Mutating a minibinder against a putative endonuclease

The target is a putative endonuclease from Alphaproteobacteria.

Target sequence: MAFYVYILASKRNGTLYIGSTDDLSRRVWQHKTKELRGFTSKYDVKLLVWYDVFDTREAAFVRERQMKEWQRRWKLELIEKNNPDWEDLYETLNR

Starting binder sequence: MSKIEILKIIRAILREELREDLARLGHEGGTMSKEEYARLERMDEDLDTTIDDIEIRIEELEQ

The two are predicted to dock like this:
């Protein structure tokens, strides 16, 4: 069973959100359809721009907490290392 | 106090709230109801995106 940490973006260099899940495709779909928008949803954060895979829920959760404490520029560097064009990786999950 | 300094204070407060909420989810998440867990996740999503928006605004003001 796989666990994921992921970054969503509103656009290139836009608002970022970090989460973790055991079902990445479903979770990203929920963000895209706005089913999980928070009670003050002012951001359209739905492009999957980065993710990583973990063997346990605990490992994914620890990484998620670490990343939520990072400075924004470190998150941008992580994204651009492997996704410099800010492509929406969601379509690759459904292949 | 400048607008940038105010925003940095707000960011620090929100980061502490997020850290506490994430620690609570990690420690208590297995014993919470699904409804309470989902409510806290939504609050944490709002905190995380708001913090990031504040960082963007700080960057704009510093240019």

All structures here are predicted, and the binding outcomes are computed from them, not measured.

The first mutant has glutamine in place of Leu22, in the binder's first helix, and is predicted to bind far worse than the start, which remains the working design. Leucine rests against the target's Arg65 and Lys68, whose long side chains offer hydrocarbon surface despite their charged tips. A polar amide probably suits that surface poorly, and the mutant has no reliable pose.

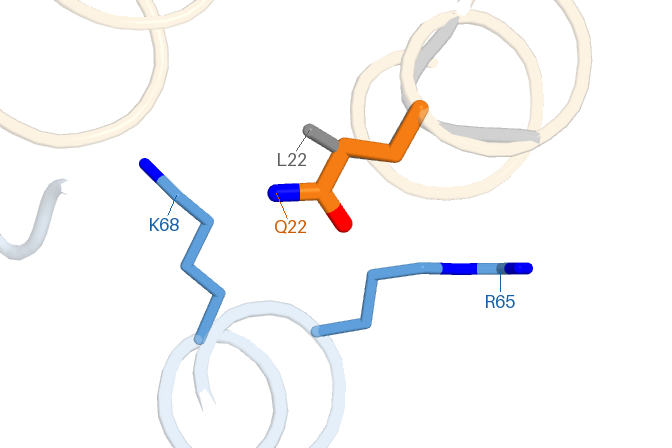
Glutamine (orange) in place of Leu22 (gray), overlaid on the earlier pose, with target Arg65 and Lys68 (blue). These views use one predicted model apiece and draw its polar contacts as dashes; the text goes by what most predictions agree on, which may be fewer bonds.

In the second helix, leucine in place of Glu45 and arginine in place of Thr49 are predicted to destabilize the complex severely. Glu45 hydrogen-bonds to target His31, while Thr49 fits against target Thr15, Tyr17 and Tyr43. Arginine may be too large there, but the placement is uncertain and either mutation could be responsible.

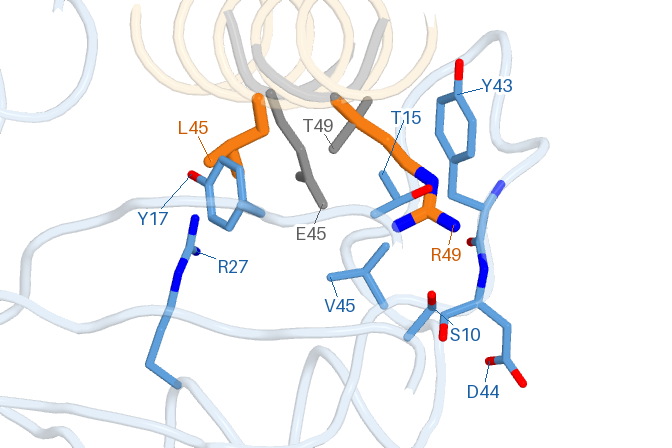
Leucine in place of Glu45 and arginine in place of Thr49, overlaid on the earlier pose near target Tyr17 and Tyr43.

With phenylalanine in place of Arg15 and aspartate in place of Glu55, one in each helix, predicted binding is far worse. Arg15 only grazes the target, whereas Glu55 lies against target Arg72 and hydrogen-bonds to its backbone. The shorter aspartate might not reach, though there is no dependable structure to check.

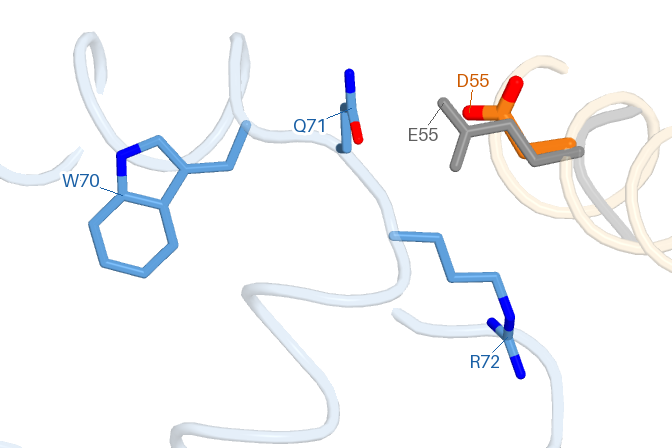
Aspartate in place of Glu55, overlaid on the earlier pose near target Trp70, Gln71 and Arg72.

Glutamine in place of Leu25 and phenylalanine in place of Glu55 greatly destabilize the predicted complex, leaving its arrangement unclear. Leu25, in the first helix, has no consistent partner, so suspicion falls on phenylalanine, whose ring cannot make glutamate's hydrogen bond.

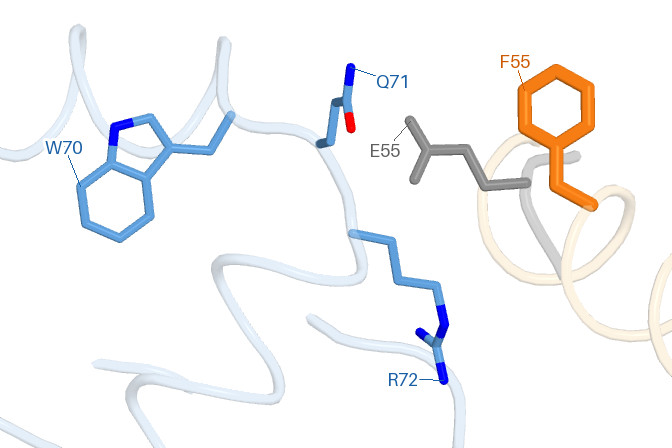
Phenylalanine in place of Glu55, overlaid on the earlier pose near target Arg72.

A mutant pairing aspartate in place of Glu55 with tryptophan in place of Glu59 is predicted to bind worse. Glu59, a helical turn beyond Glu55, merely brushes target Arg72. No trustworthy pose emerges, so the effects of the shorter acid and the bulky ring cannot be separated.

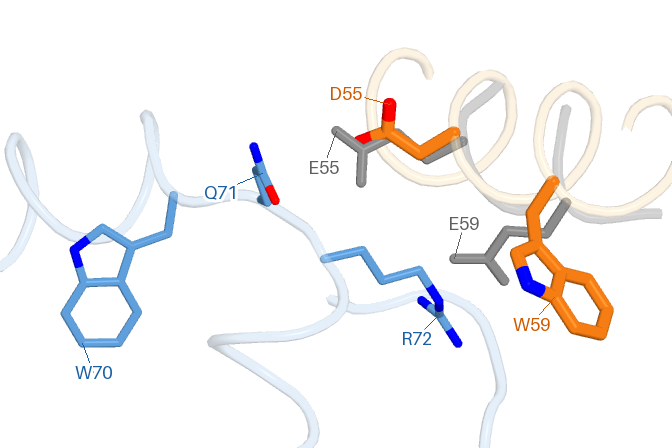
Aspartate in place of Glu55 and tryptophan in place of Glu59, near target Gln71 and Arg72.

Phenylalanine in place of Asp48, in the second helix, is predicted to destabilize the complex. Aspartate hydrogen-bonds to the backbone of target Ile18 and forms a salt bridge with target Lys68. Phenylalanine's side chain can do neither, which may explain why the mutant cannot be placed reliably.

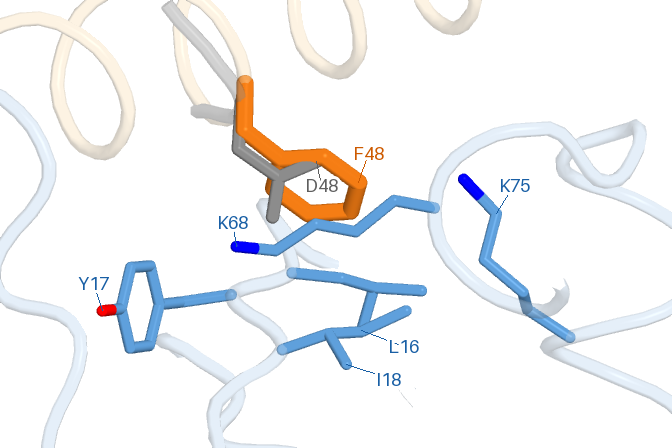
Phenylalanine in place of Asp48, near target Tyr17, Ile18 and Lys68.

With phenylalanine in place of Glu45, the design is predicted to bind far better. The ring gives up the hydrogen bond to target His31 and nestles against the target's Tyr17, His31, Lys42 and Val45, suggesting that this partly aromatic patch prefers a broad nonpolar partner. Binder Arg42, Met43 and Asp44 also gain contacts, although Asp53 loses target Tyr43. This becomes the working design.

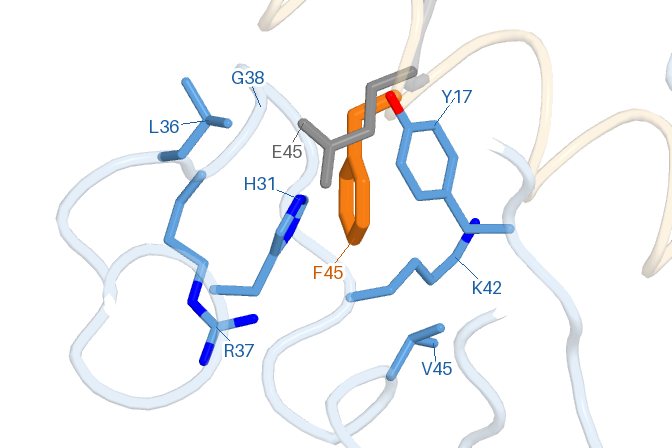
Phenylalanine in place of Glu45, near target Tyr17, His31, Lys42 and Val45.

Isoleucine in place of Glu55 is predicted to destabilize the complex greatly. No convincing pose is found, and this time position 55 alone is responsible. Hydrocarbon apparently cannot replace the acid that hydrogen-bonds to the backbone of target Arg72.

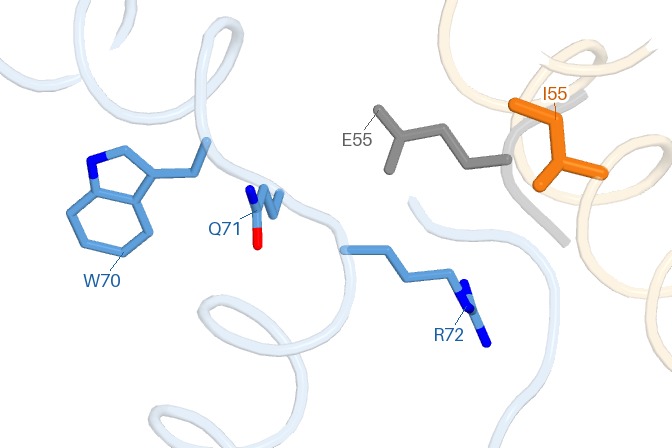
Isoleucine in place of Glu55, overlaid on the earlier pose near target Arg72.

Threonine in place of Ile56, also in the second helix, gives worse predicted binding. Packing against target Arg72 is exchanged for a hydrogen bond to it, and binder Met43, Thr49 and Thr50 lose contacts. The new bond seems not to repay the lost nonpolar surface.

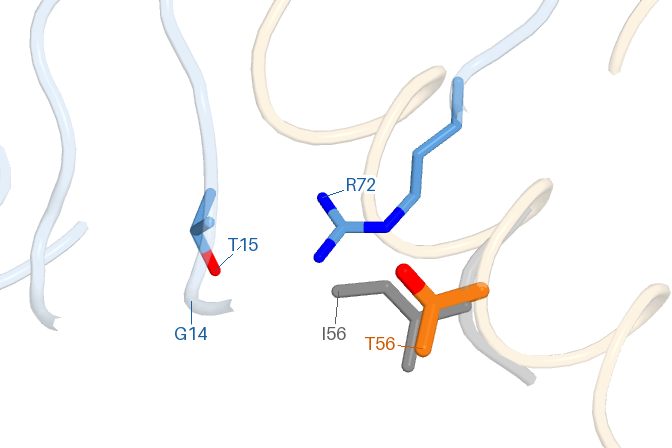
Threonine in place of Ile56, near target Gly14, Thr15 and Arg72.

In the first helix, arginine in place of Leu18 strongly destabilizes the modelled complex. Leucine leans on target Lys68, so arginine would bring positive charges together. Repulsion is plausible, although the mutant's pose is too uncertain to show it.

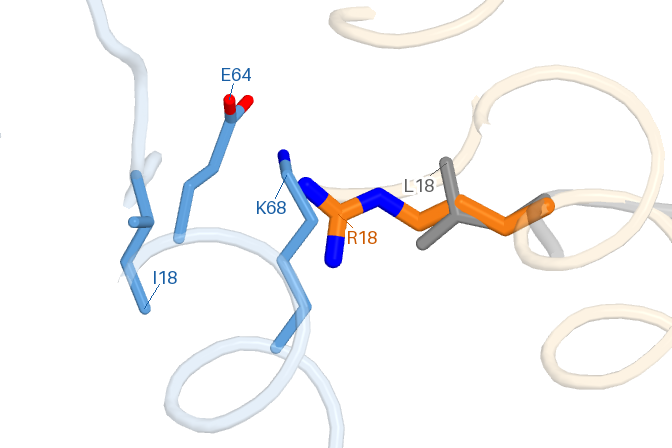
Arginine in place of Leu18, overlaid on the earlier pose near target Ile18, Glu64 and Lys68.

The mutant with glutamine in place of Glu41 and lysine in place of Ile56, both in the second helix, is predicted to bind worse. Neutral glutamine forfeits a salt bridge to target Arg27, while lysine still lies against target Arg72, though it carries the same charge. Either change could contribute.

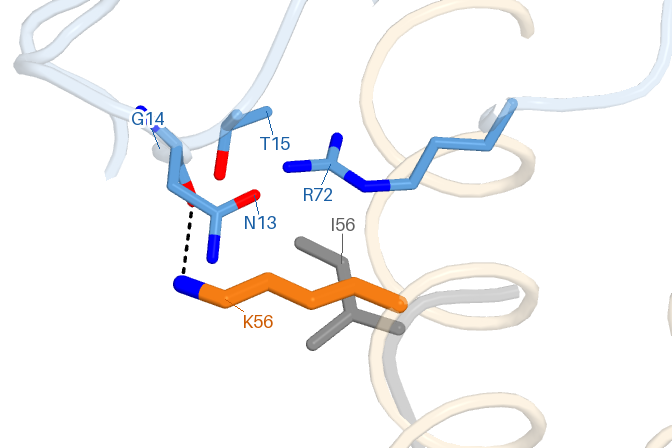
Lysine in place of Ile56, near target Thr15 and Arg72.

Phenylalanine in place of Gly26, in the first helix, is predicted to stabilize the complex. Glycine hardly reaches target Phe61, whereas the ring meets the target's Arg57, Glu58 and Phe61, and the binder backbone at positions 25 and 26 now hydrogen-bonds to that arginine. Covering this unused surface probably explains the gain, and the mutation joins the working design.

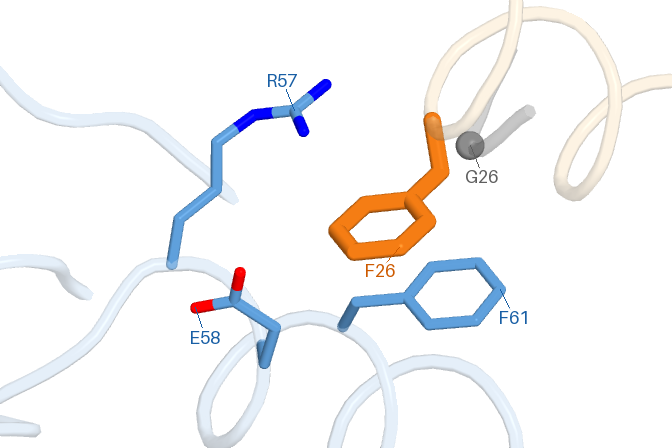
Phenylalanine in place of Gly26, near target Arg57, Glu58 and Phe61.

With arginine in place of Glu55, binding is predicted to be much worse. Position 55 stops packing against target Arg72 and puts a positive charge near target Lys75, which loses its salt bridge to binder Asp52. A new bridge from binder Arg15 to target Glu69 apparently cannot offset the mismatch.

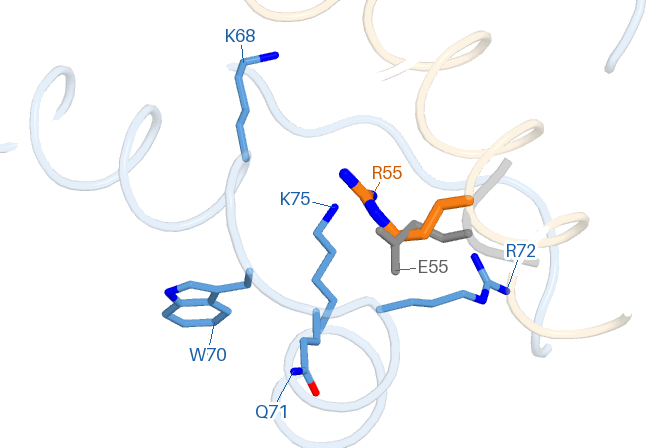
Arginine in place of Glu55, near target Arg72 and Lys75.

Valine in place of Asp21 leaves predicted binding essentially unchanged. Neither residue keeps in contact with the target from this first-helix position, which probably explains the tolerance. The working design retains aspartate.

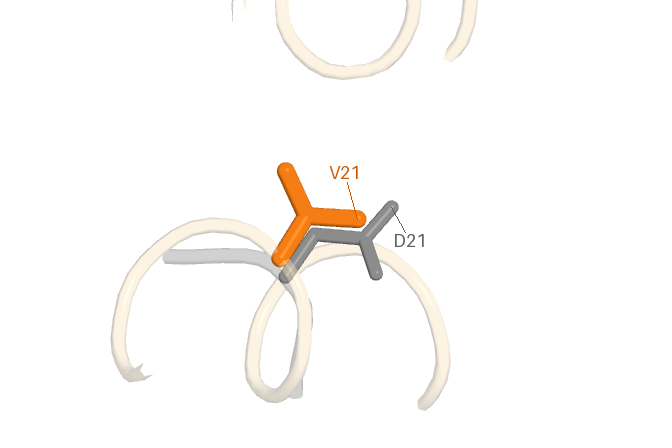
Valine in place of Asp21, with no target residue close enough to draw.

Glutamate in place of Asp53, in the second helix, makes little difference to predicted stability. The longer acid keeps the hydrogen bond to target Thr15 and adds packing there, but loses a salt bridge to target Lys42. The trade appears even and is not carried forward.

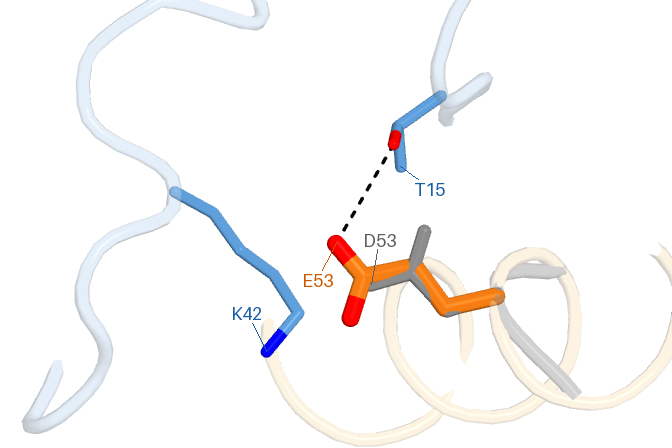
Glutamate in place of Asp53, near target Thr15 and Lys42.

Tyrosine in place of His27, together with arginine in place of Asp53, yields a mutant predicted to bind better. Histidine has no lasting contact from the first helix, and tyrosine only skims target Phe61. Arginine gives up the bridge to target Lys42 but packs against and hydrogen-bonds to target Thr15 and Tyr43, while binder Thr49 and Thr50 pick up target Thr40 and Phe39, respectively. Arginine makes the richer contacts, but neither mutation is tested alone. Both enter the working design.

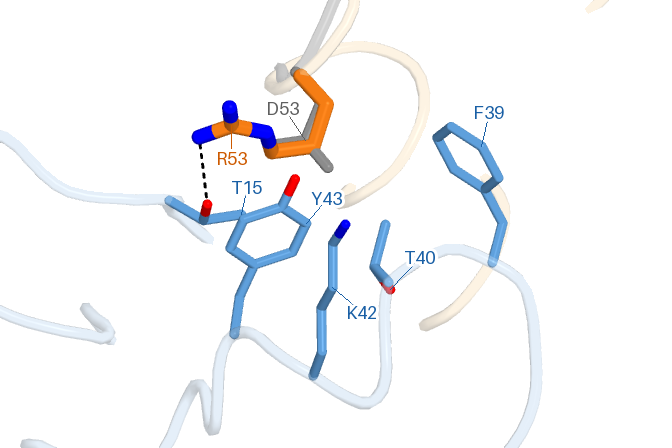
Arginine in place of Asp53, near target Thr15, Lys42 and Tyr43.

Tyrosine in place of Leu22 and methionine in place of Asp44 are predicted to destabilize the complex sharply. Tyrosine keeps leucine's partners and adds a hydrogen bond to target Glu64, yet binder Leu25 and Phe26 lose target Arg57, perhaps displaced by its bulk. In the second helix, methionine abandons aspartate's hydrogen bond to target Tyr17 and salt bridge to target Lys68. Both losses may matter.

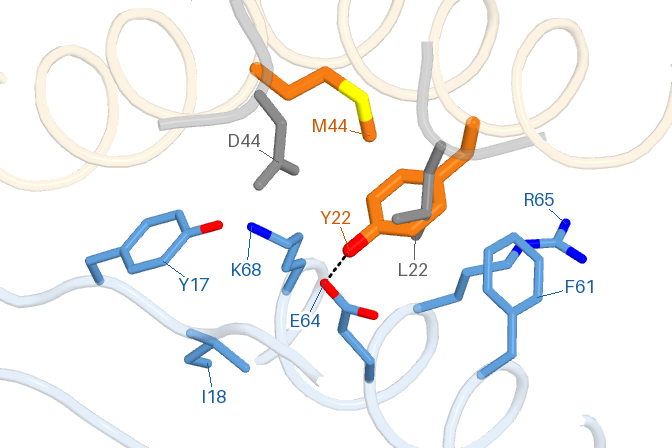
Tyrosine in place of Leu22 and methionine in place of Asp44, near target Tyr17, Glu64 and Lys68.

With tryptophan in place of Asp48 and tyrosine in place of Thr49, the design is expected to bind far worse. Tryptophan touches a broad surface but loses the salt bridge to target Lys68, and tyrosine drops the hydrogen bond to target Thr40. Binder Leu18 and Asp44 lose contacts too, suggesting that the rings disturb a close fit.

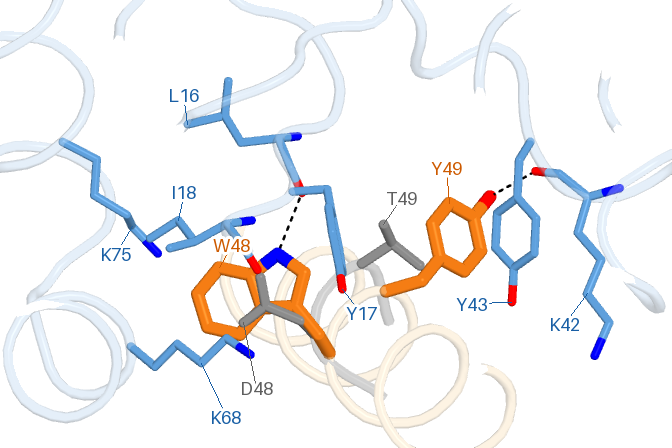
Tryptophan in place of Asp48 and tyrosine in place of Thr49, near target Tyr17, Tyr43 and Lys68.

Aspartate in place of Phe26 brings a large predicted destabilization. It forms a salt bridge with target Arg65, but the ring's packing and the backbone hydrogen bonds to target Arg57 disappear. This patch seems to reward coverage more than charge pairing.

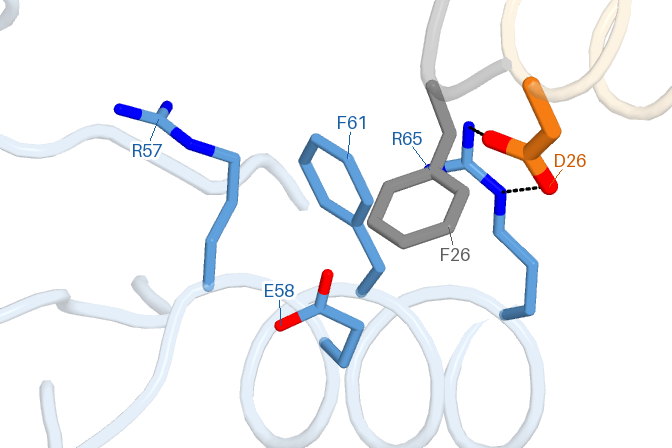
Aspartate in place of Phe26, near target Arg57, Phe61 and Arg65.

The best design overall has phenylalanine in place of both Gly26 and Glu45, tyrosine in place of His27 and arginine in place of Asp53. It is predicted to bind far better than the start.

Final binder sequence: MSKIEILKIIRAILREELREDLARLFYEGGTMSKEEYARLERMDFDLDTTIDRIEIRIEELEQ

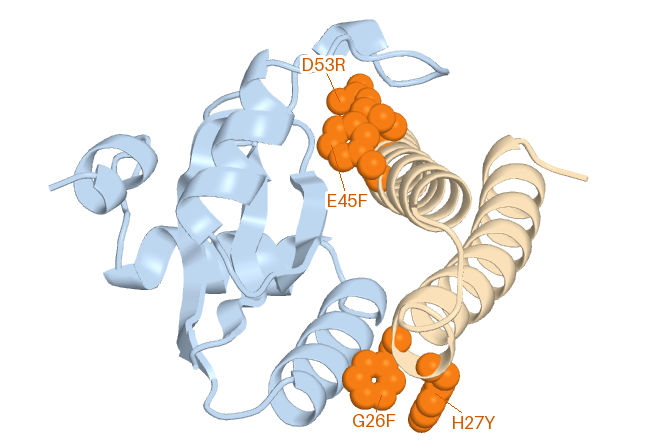
The final complex, with the target pale blue, the binder pale orange and the mutated side chains as orange spheres.

Against this target, the predictions favor aromatic rings at binder position 45, beside target Tyr17 and His31, and at position 26, beside target Arg57 and Phe61. They favor aliphatic side chains at 18, 22 and 56, lying along the target's lysine and arginines. They also favor keeping the binder's acids: Asp44 and Asp48 facing target Lys68, and Asp52 (never varied) and Glu55 facing target Arg72. Arginine at 53 is supported in combination with tyrosine at 27, and the small Thr49 seems worth keeping, though it is only changed in pairs.

The changes to avoid are positive charge at 18 or 55, polar replacements at 22, 26 or 56, and hydrophobic replacements for the acids at 48 and 55. In these models, a new hydrogen bond or salt bridge seldom makes up for disrupted packing.